Designing a minibinder against a MarR family transcriptional regulator

The target is a DNA-binding transcriptional regulator of the MarR family, from Actinomycetota. Its site spans several helices and adjoining loops, mixing arginines and acidic residues with threonines and nonpolar side chains.

Target sequence: MISNSSSTSGPALLDEHRDSPGLMLALLGHEAMRRLREAHTTHGLTPRQFHVLGLLHDRGPLAQTDLATETDSAASVLVTLLNPLEAEGLVARTRDARDRRRHLVGLTDAGRQRLRAASAAQQEAEDELFRSLNDSRRSKLTQLLALVRDDLTGGDQHCATPASLDRKPL

Starting binder, 69 residues: SLSEWERISLATLVLMDYEDEIKKKFKGKGEEEIFALLMELHQIFGAALAAGKSAKEFDALAQKFIDSQ

Co-folded model of the target and the binder:
């Protein structure tokens, strides 16, 4: 609840807040995050581990230094993310064909299967959350949310428009 | 070189991990105390985003907070 409302006493004020897009977005965002987390953890992955597997799927094998850069992680943090994935056989190291002294982290068959299952669960969670919206209305919702996102991240400024912001999925 | 949206997205993944860590590490505490820890984590997150901090910088702040508890 917005703190400034404590200075008013009318029930009309609370009704106006219930109908506000800002409060609805906040509450729906919380619900979306909960469902996303559940989809990943039901398949034995933290959201960060899911993201690492997704990067490996999209980009192919990567050195740990490249993974740390792509996830904006300290090297020690990335190691703690990778160790359980490797222990479960979801990722494996291979020698870099161009530099045999260096290893690349890549998905195994088990890793691809786990990622596919978790990705499907995430898609199912999104479909359930938005089951009242057909494809056309879901696309419109995405467009409206993108307008707000772009404004908040400087989308209207010529030099501040983040041309790369819309190119990467979560 | 990360976009603003990518920065926010990566920081959000970090937040979700620390929410889980708080629930695990402090599972012996009462629900009100766990909720207070989660609320303080969210305040740190919001301040980090407003200051333009990276996911890595937020990760360090969150770890320092957890370690102080």
């Amino acid at each position: 609840m917005i703190s400034n409302s404590s200075s008013t006493s009318g029930p009309a004020l609370l009704d106006e807040h219930r109908d506000s897009p800002g409060l609805m977005l906040a509450l729906l965002g919380h619900e979306a995050m909960r469902r996303l987390r559940e989809a990943h953890t039901t398949h034995g992955l933290t959201p960060r581990q899911f993201h690492v597997l997704g990067l490996l799927h999209d980009r192919g094998p990567l050195a740990q230094t490249d993974l740390a850069t792509e996830t904006d992680s300290a090297a020690s943090v990335l190691v703690t993310l990778l160790n359980p994935l490797e222990a479960e056989g979801l990722v494996a190291r291979t020698r870099d064909a161009r530099d045999r002294r260096r290893h690349l982290v890549g998905l195994t068959d088990a890793g691809r299967q786990r990622l596919r299952a978790a990705s499907a669960a995430q898609q199912e969670a999104e479909d359930e959350l938005f089951r009242s919206l057909n494809d056309s209305r879901r696309s419109k919702l995405t467009q409206l949310l993108a307008l707000v996102r772009d404004d908040l991240t400087g989308g209207d400024q010529h030099c501040a428009t983040p041309a790369s912001l819309d190119r990467k999925p979560l | 070189s990360l976009s603003e949206w990518e920065r926010i997205s990566l920081a959000t993944l970090v937040l979700m991990d620390y929410e889980d860590e708080i629930k695990k590490k402090f599972k012996g505490k009462g629900e009100e105390e766990i909720f207070a820890l989660l609320m303080e984590l969210h305040q740190i997150f919001g301040a980090a985003l407003a200051a333009g901090k990276s996911a890595k910088e937020f990760d360090a702040l969150a770890q320092k907070f957890i370690d102080s508890q």

All structures and outcomes here are computed predictions, with no binding measurements behind them. Each variant is built from and compared with the reference, the best design up to that point.

1. Binder Trp5 goes to Phe and Ala55 to Gly. Trp5, in helix 1, lies against target Arg149, and Ala55, in helix 3, against target Asp72. Toward the target, this variant is predicted to be the weaker binder. Phe5 touches Arg149 and Thr153, but Gly55 keeps only its backbone hydrogen bond, and binder Ser54 and Lys56 lose hydrogen bonding to Asp72. Glycine may loosen this end of the helix, though the smaller ring could also matter.

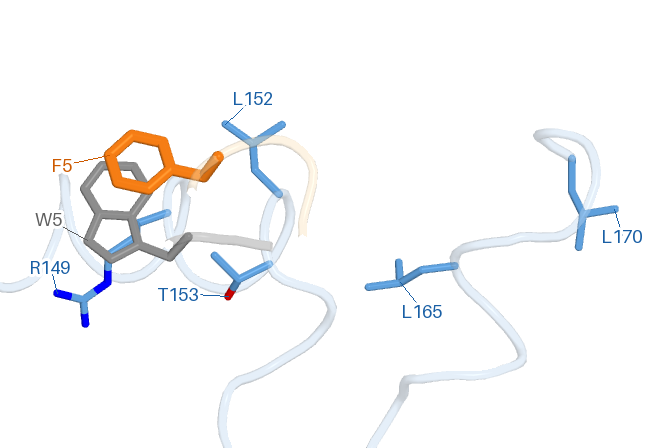
Trp5 to Phe near target Arg149 and Thr153, with the old side chain gray, the new one orange and target residues blue. In every panel, a dashed line is a polar contact in that particular model; a bond that most other predictions lack is treated as absent in the text.

2. Binder Val14 goes to Trp and Ala55 to Lys. Val14 rests against target Arg48, and Ala55 against Asp72. In this variant, predicted binding is much weaker than in the reference. No reliable complex emerges; plausibly, one or both larger side chains lack room.

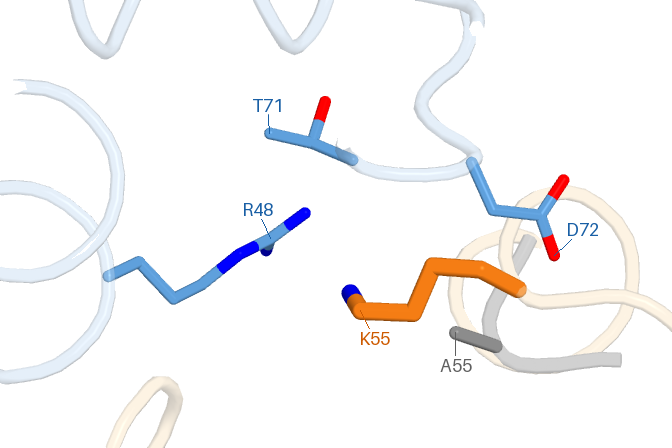
Ala55 to Lys, overlaid on the reference pose, with target Arg48, Thr71 and Asp72.

3. Binder Leu13 goes to Arg and Asp59 to Glu. Leu13 covers target Pro47 and His51, while Asp59 forms a salt bridge with Arg48. The predicted outcome against the reference is a large loss, with the binder's placement uncertain. Arginine would put positive charge on a partly nonpolar patch beside Arg48, and the longer acid might misalign the bridge.

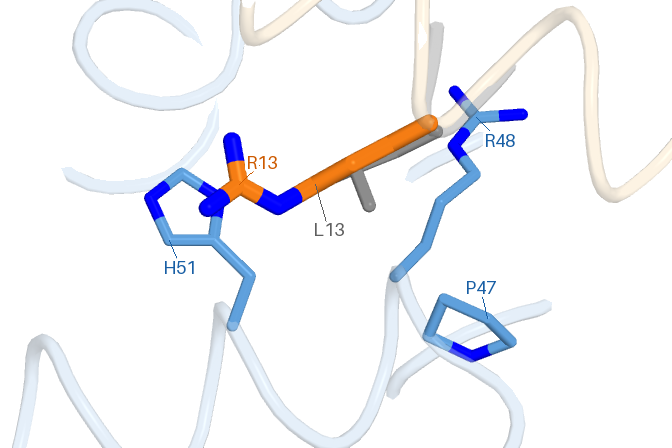
Leu13 to Arg beside target Pro47, Arg48 and His51.

4. Binder Trp5 goes to Met and Leu13 to Ser, at the contacts with target Arg149 and with Pro47 and His51, respectively. Swapped into the reference, the pair severely impairs modelled binding. There is no dependable pose, but both substitutions shrink the side chain and probably reduce the nonpolar surface buried.

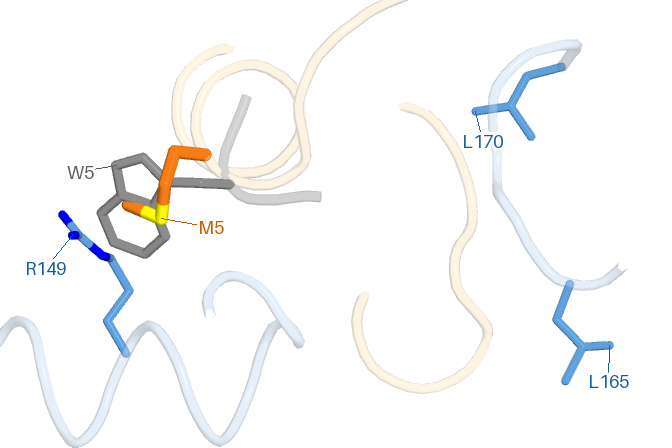
Trp5 to Met near target Arg149, Leu165 and Leu170.

5. Binder Leu2 goes to His and Glu19 to Gln. Leu2, in the N-terminal loop, touches target Asp72, and Glu19 forms a salt bridge with Arg37. This variant is a stronger predicted binder and becomes the reference. His2 hydrogen bonds to the target's Thr69 backbone and touches Glu70 and Asp72, while Gln19 hydrogen bonds to Arg37. Binder Asp17 gains a bond to the Arg48 backbone, and Ser54 loses its bond to Asp72. Histidine may suit this acidic neighborhood better than leucine, although its share of the gain is unknown.

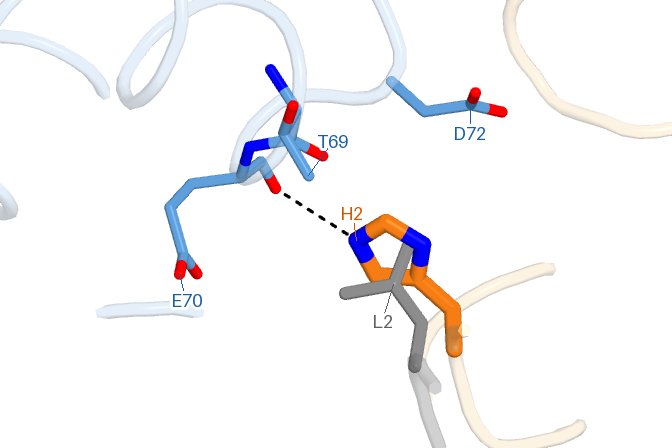
Leu2 to His beside target Thr69, Glu70 and Asp72.

6. Binder Ser9 goes to Phe and Ala11 to Leu. Ser9 touches target Pro162, while Ala11 has no lasting partner. Think of this pair as neutral for predicted binding; the reference stands. Phe9 reaches target His51 and binder Gln19 settles against Arg37, but Leu11 still makes no consistent contact. Extra nonpolar bulk here seems to buy little.

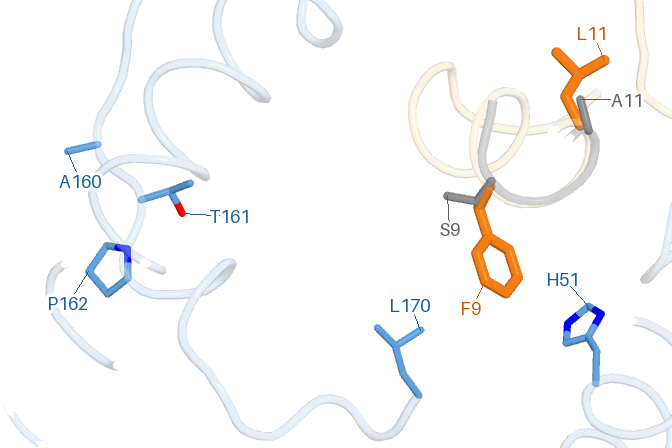
Ser9 to Phe and Ala11 to Leu, with target His51, Thr161 and Pro162.

7. Binder Trp5 goes to Phe and Val14 to Ile. In this reference, Trp5 spans target Arg149, Thr153 and His158, and Val14 meets Arg48. The variant is expected to be much the weaker binder. Phe5 retains only Arg149, and although Ile14 stays against Arg48, binder Asp17 loses its bond to that residue's backbone and Met16 leaves target Leu36. The smaller ring may cover too little, or isoleucine may nudge the helix out of position.

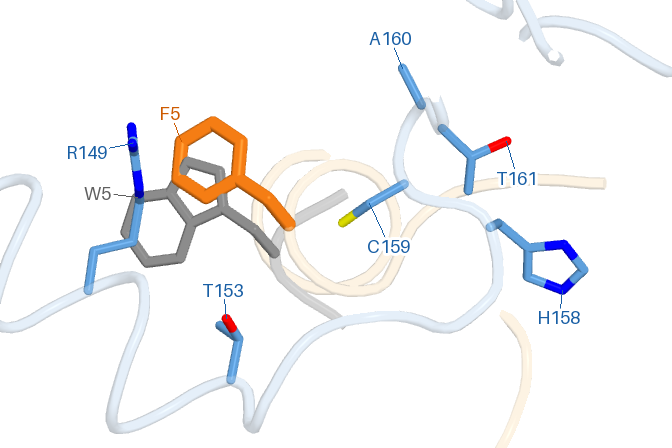
Trp5 to Phe near target Arg149, Thr153 and His158.

8. Binder Leu13 goes to Met and Val14 to Leu. Together the original residues cover target Pro47, Arg48 and His51. In this variant, computed binding falls far below the reference, and no trustworthy arrangement is found. Since both substitutions remain hydrophobic, side-chain shape probably matters here.

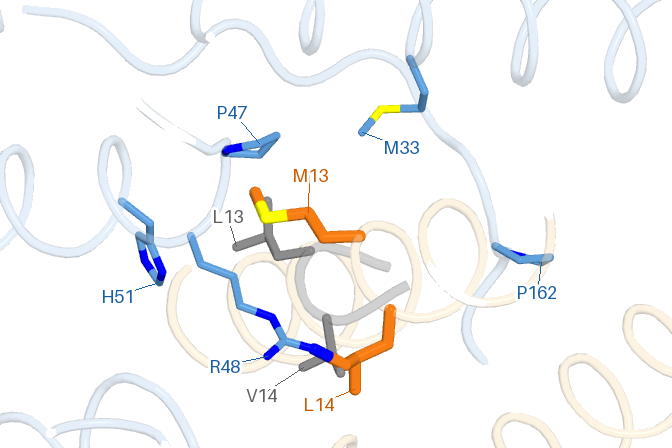
Leu13 to Met and Val14 to Leu around target Pro47, Arg48 and His51.

9. Binder Met16 goes to Tyr and Asp17 to Arg. Met16 nestles among target Met33, Leu36, Arg37 and Pro47; Asp17 hydrogen bonds to Thr46 and the Arg48 backbone and pairs with the Arg48 charge. The predicted result is a heavy loss, leaving the binding mode unresolved. Charge reversal likely repels Arg48, and a rigid ring may not fit where flexible methionine does.

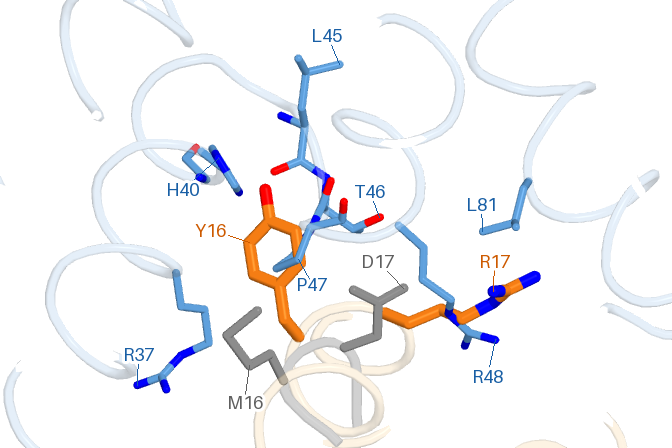
Met16 to Tyr and Asp17 to Arg, overlaid on the reference pose, with target Arg37, Thr46, Pro47 and Arg48.

10. Binder Ser3 goes to Thr and Asp20 to Leu. Ser3 has no regular target contact, and Asp20, initially paired with target Arg37, now only grazes Arg37 and Thr41. These substitutions greatly boost predicted binding, and the variant becomes the reference. Leu20 fits against Arg37, Thr41, Thr46 and Pro47, while Thr3 merely brushes Asp156. Leucine is the likelier contributor, since threonine methyls, a proline ring and an arginine's aliphatic stem offer it a nonpolar surface, but it is not tested alone.

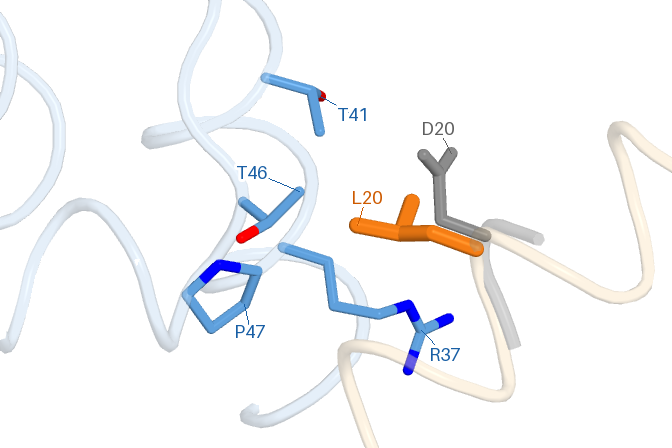
Asp20 to Leu among target Arg37, Thr41, Thr46 and Pro47.

11. Binder His2 goes to Pro and Leu13 to Val. His2 engages the target's Thr69 backbone and Asp72, while Leu13 covers Pro47 and His51. This variant is a weaker predicted binder than the reference. Pro2, which has no side-chain donor, disengages, and Val13 trades His51 for Arg48. Binder Asp17 also loses its salt bridge, perhaps because the shorter valine changes how the helix sits.

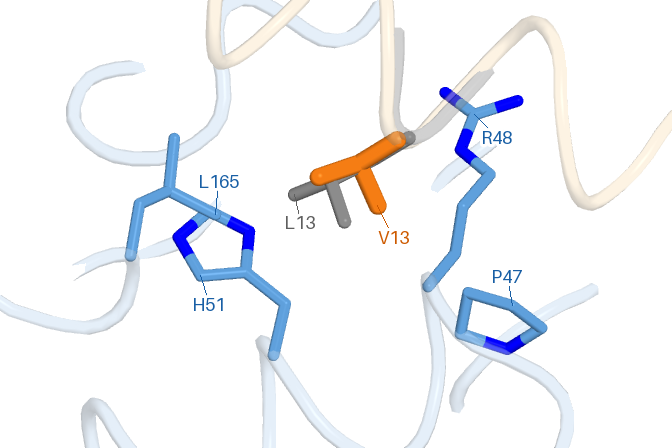
Leu13 to Val beside target Pro47, Arg48 and His51.

12. Binder Ile8 goes to Ser and Leu10 to Trp. Ile8 skims target Thr153, and Leu10 rests on Thr71. Think of this as a major downgrade to predicted binding. Ser8 loses its contact, while Trp10 reaches Arg48, His51, Val52, Thr71 and Leu81 and hydrogen bonds to Ser73 and the Thr71 backbone. However, the binder shifts, His2 loses its bond to Thr69 and Glu4 leaves Thr153. The big ring apparently gains local contacts at the expense of the overall fit.

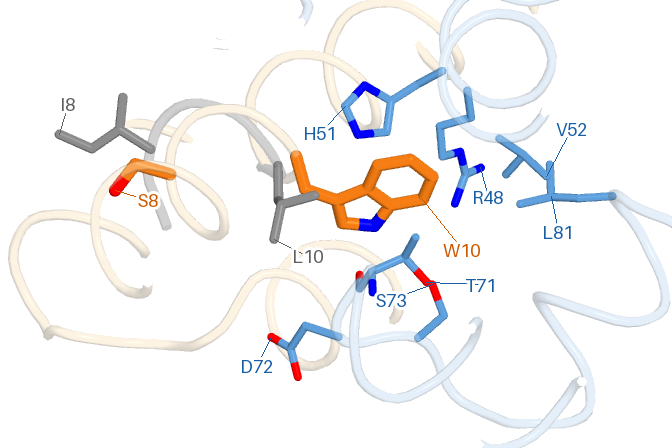
Leu10 to Trp and Ile8 to Ser, with target Arg48, His51, Val52, Thr71, Ser73 and Leu81.

13. Binder Leu10 goes to Lys and Val14 to Leu, at the contacts with target Thr71 and Arg48, respectively. The variant is modelled as by far the weaker binder, with no credible docking. Lysine may bury a charge near Arg48, and leucine at position 14, shared with variant 8, may crowd that arginine.

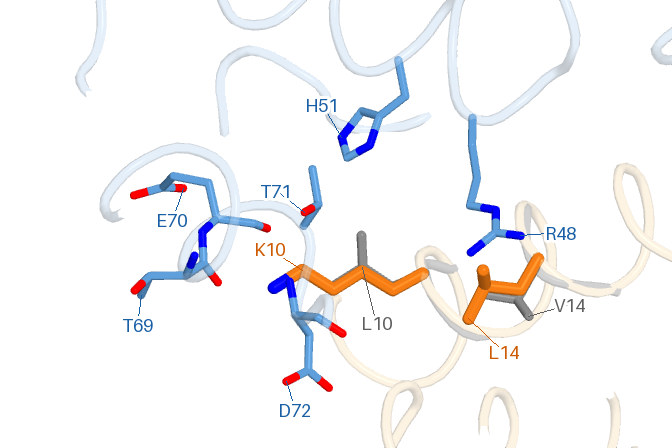
Leu10 to Lys and Val14 to Leu, overlaid on the reference pose, with target Arg48, His51 and Thr71.

14. Binder Leu20 goes to Tyr and Asp59 to Leu. Leu20 fills the patch formed by target Arg37, Thr41, Thr46 and Pro47, and Asp59 pairs with Arg48. Here predicted binding is much weaker than in the reference. Tyr20 only grazes Arg37, and Leu59 touches Val77 instead. Binder Ser54 and Lys56 make new polar contacts with Asp72, but the backbone-to-backbone bond from Lys56 goes. Losing both the leucine's fit and the salt bridge probably outweighs the additions.

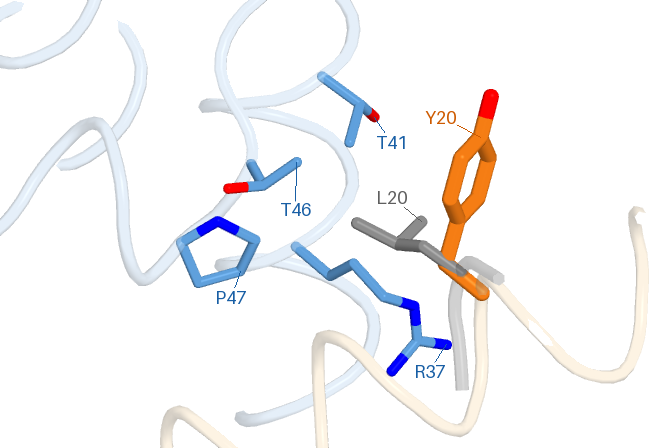
Leu20 to Tyr near target Arg37, Thr41, Thr46 and Pro47.

15. Binder Glu6 goes to Gln and Ser9 to Gln; neither has a persistent target contact in this reference. The predicted outcome is a wash, and the reference stays. Neither glutamine finds a stable partner, which suggests these positions contribute little.

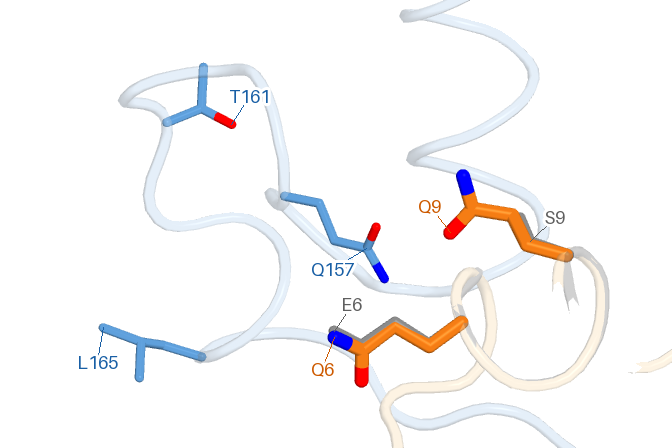
Glu6 to Gln and Ser9 to Gln, with target Gln157, Thr161 and Leu165.

16. Binder Ile8 goes to Leu and Asp17 to Gln. Ile8 lightly touches target Thr153, while Asp17 bonds to Thr46 and to both the backbone and charge of Arg48. Placed in the reference, the pair impairs predicted binding. Leu8 behaves much like isoleucine. Gln17 keeps the Thr46 bond but loses the salt bridge and backbone bond, and binder Leu20 slips off Pro47. The short, charged carboxylate is probably what is missed.

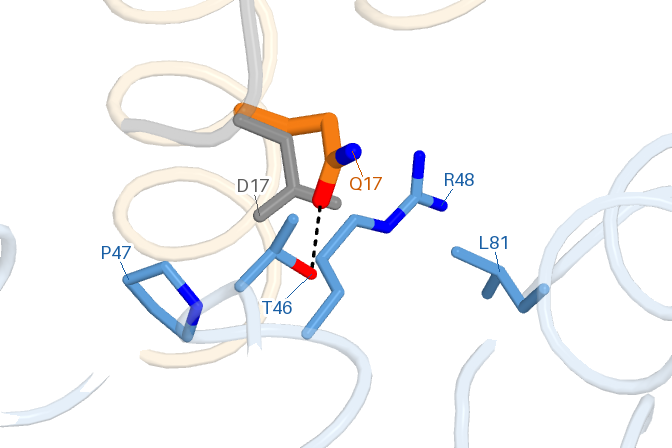
Asp17 to Gln beside target Thr46, Pro47 and Arg48.

The best design overall is variant 10, carrying Leu2 to His, Ser3 to Thr, Glu19 to Gln and Asp20 to Leu. Its interface is confidently modelled, and its predicted binding is far better than the starting binder's.

Final binder: SHTEWERISLATLVLMDYQLEIKKKFKGKGEEEIFALLMELHQIFGAALAAGKSAKEFDALAQKFIDSQ

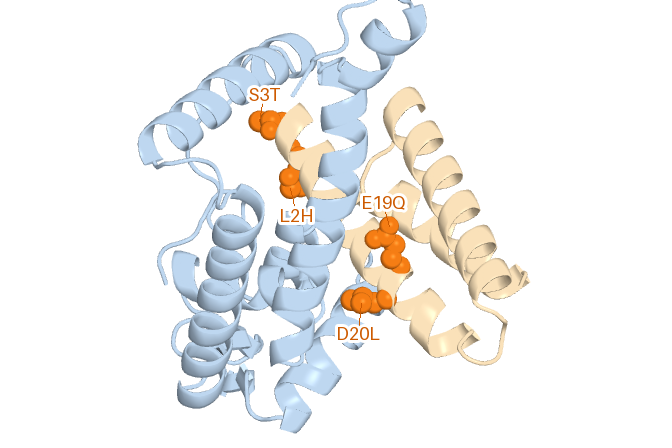
The final complex, with the target pale blue, the binder pale orange and side chains that differ from the start as orange spheres.

Because substitutions always come in pairs, preferences at single positions remain inferences. The predictions favor a closely fitted hydrophobic face on binder helix 1: Leu10 against target Thr71, Leu13 against Pro47 and His51, Val14 against Arg48, Met16 beside Met33 and Leu36, and Leu20 among Arg37, Thr41, Thr46 and Pro47. Binder Trp5 supplies a broad ring against target Arg149 and Thr153.

They also favor acids at binder positions 17 and 59 for target Arg48, whereas Arg37 is adequately served by neutral Gln19 and nonpolar Leu20. Binder His2 offers a hydrogen bond to the target's Thr69 backbone, and Ala55 and Lys56 hold Asp72 through their backbones. Binder positions 6, 9 and 11 appear tolerant. On these predictions, avoid positive charge near Arg48, bulky aromatics at positions 10, 14, 16 and 20, a smaller side chain at position 5, and even conservative changes of shape at 13 and 14.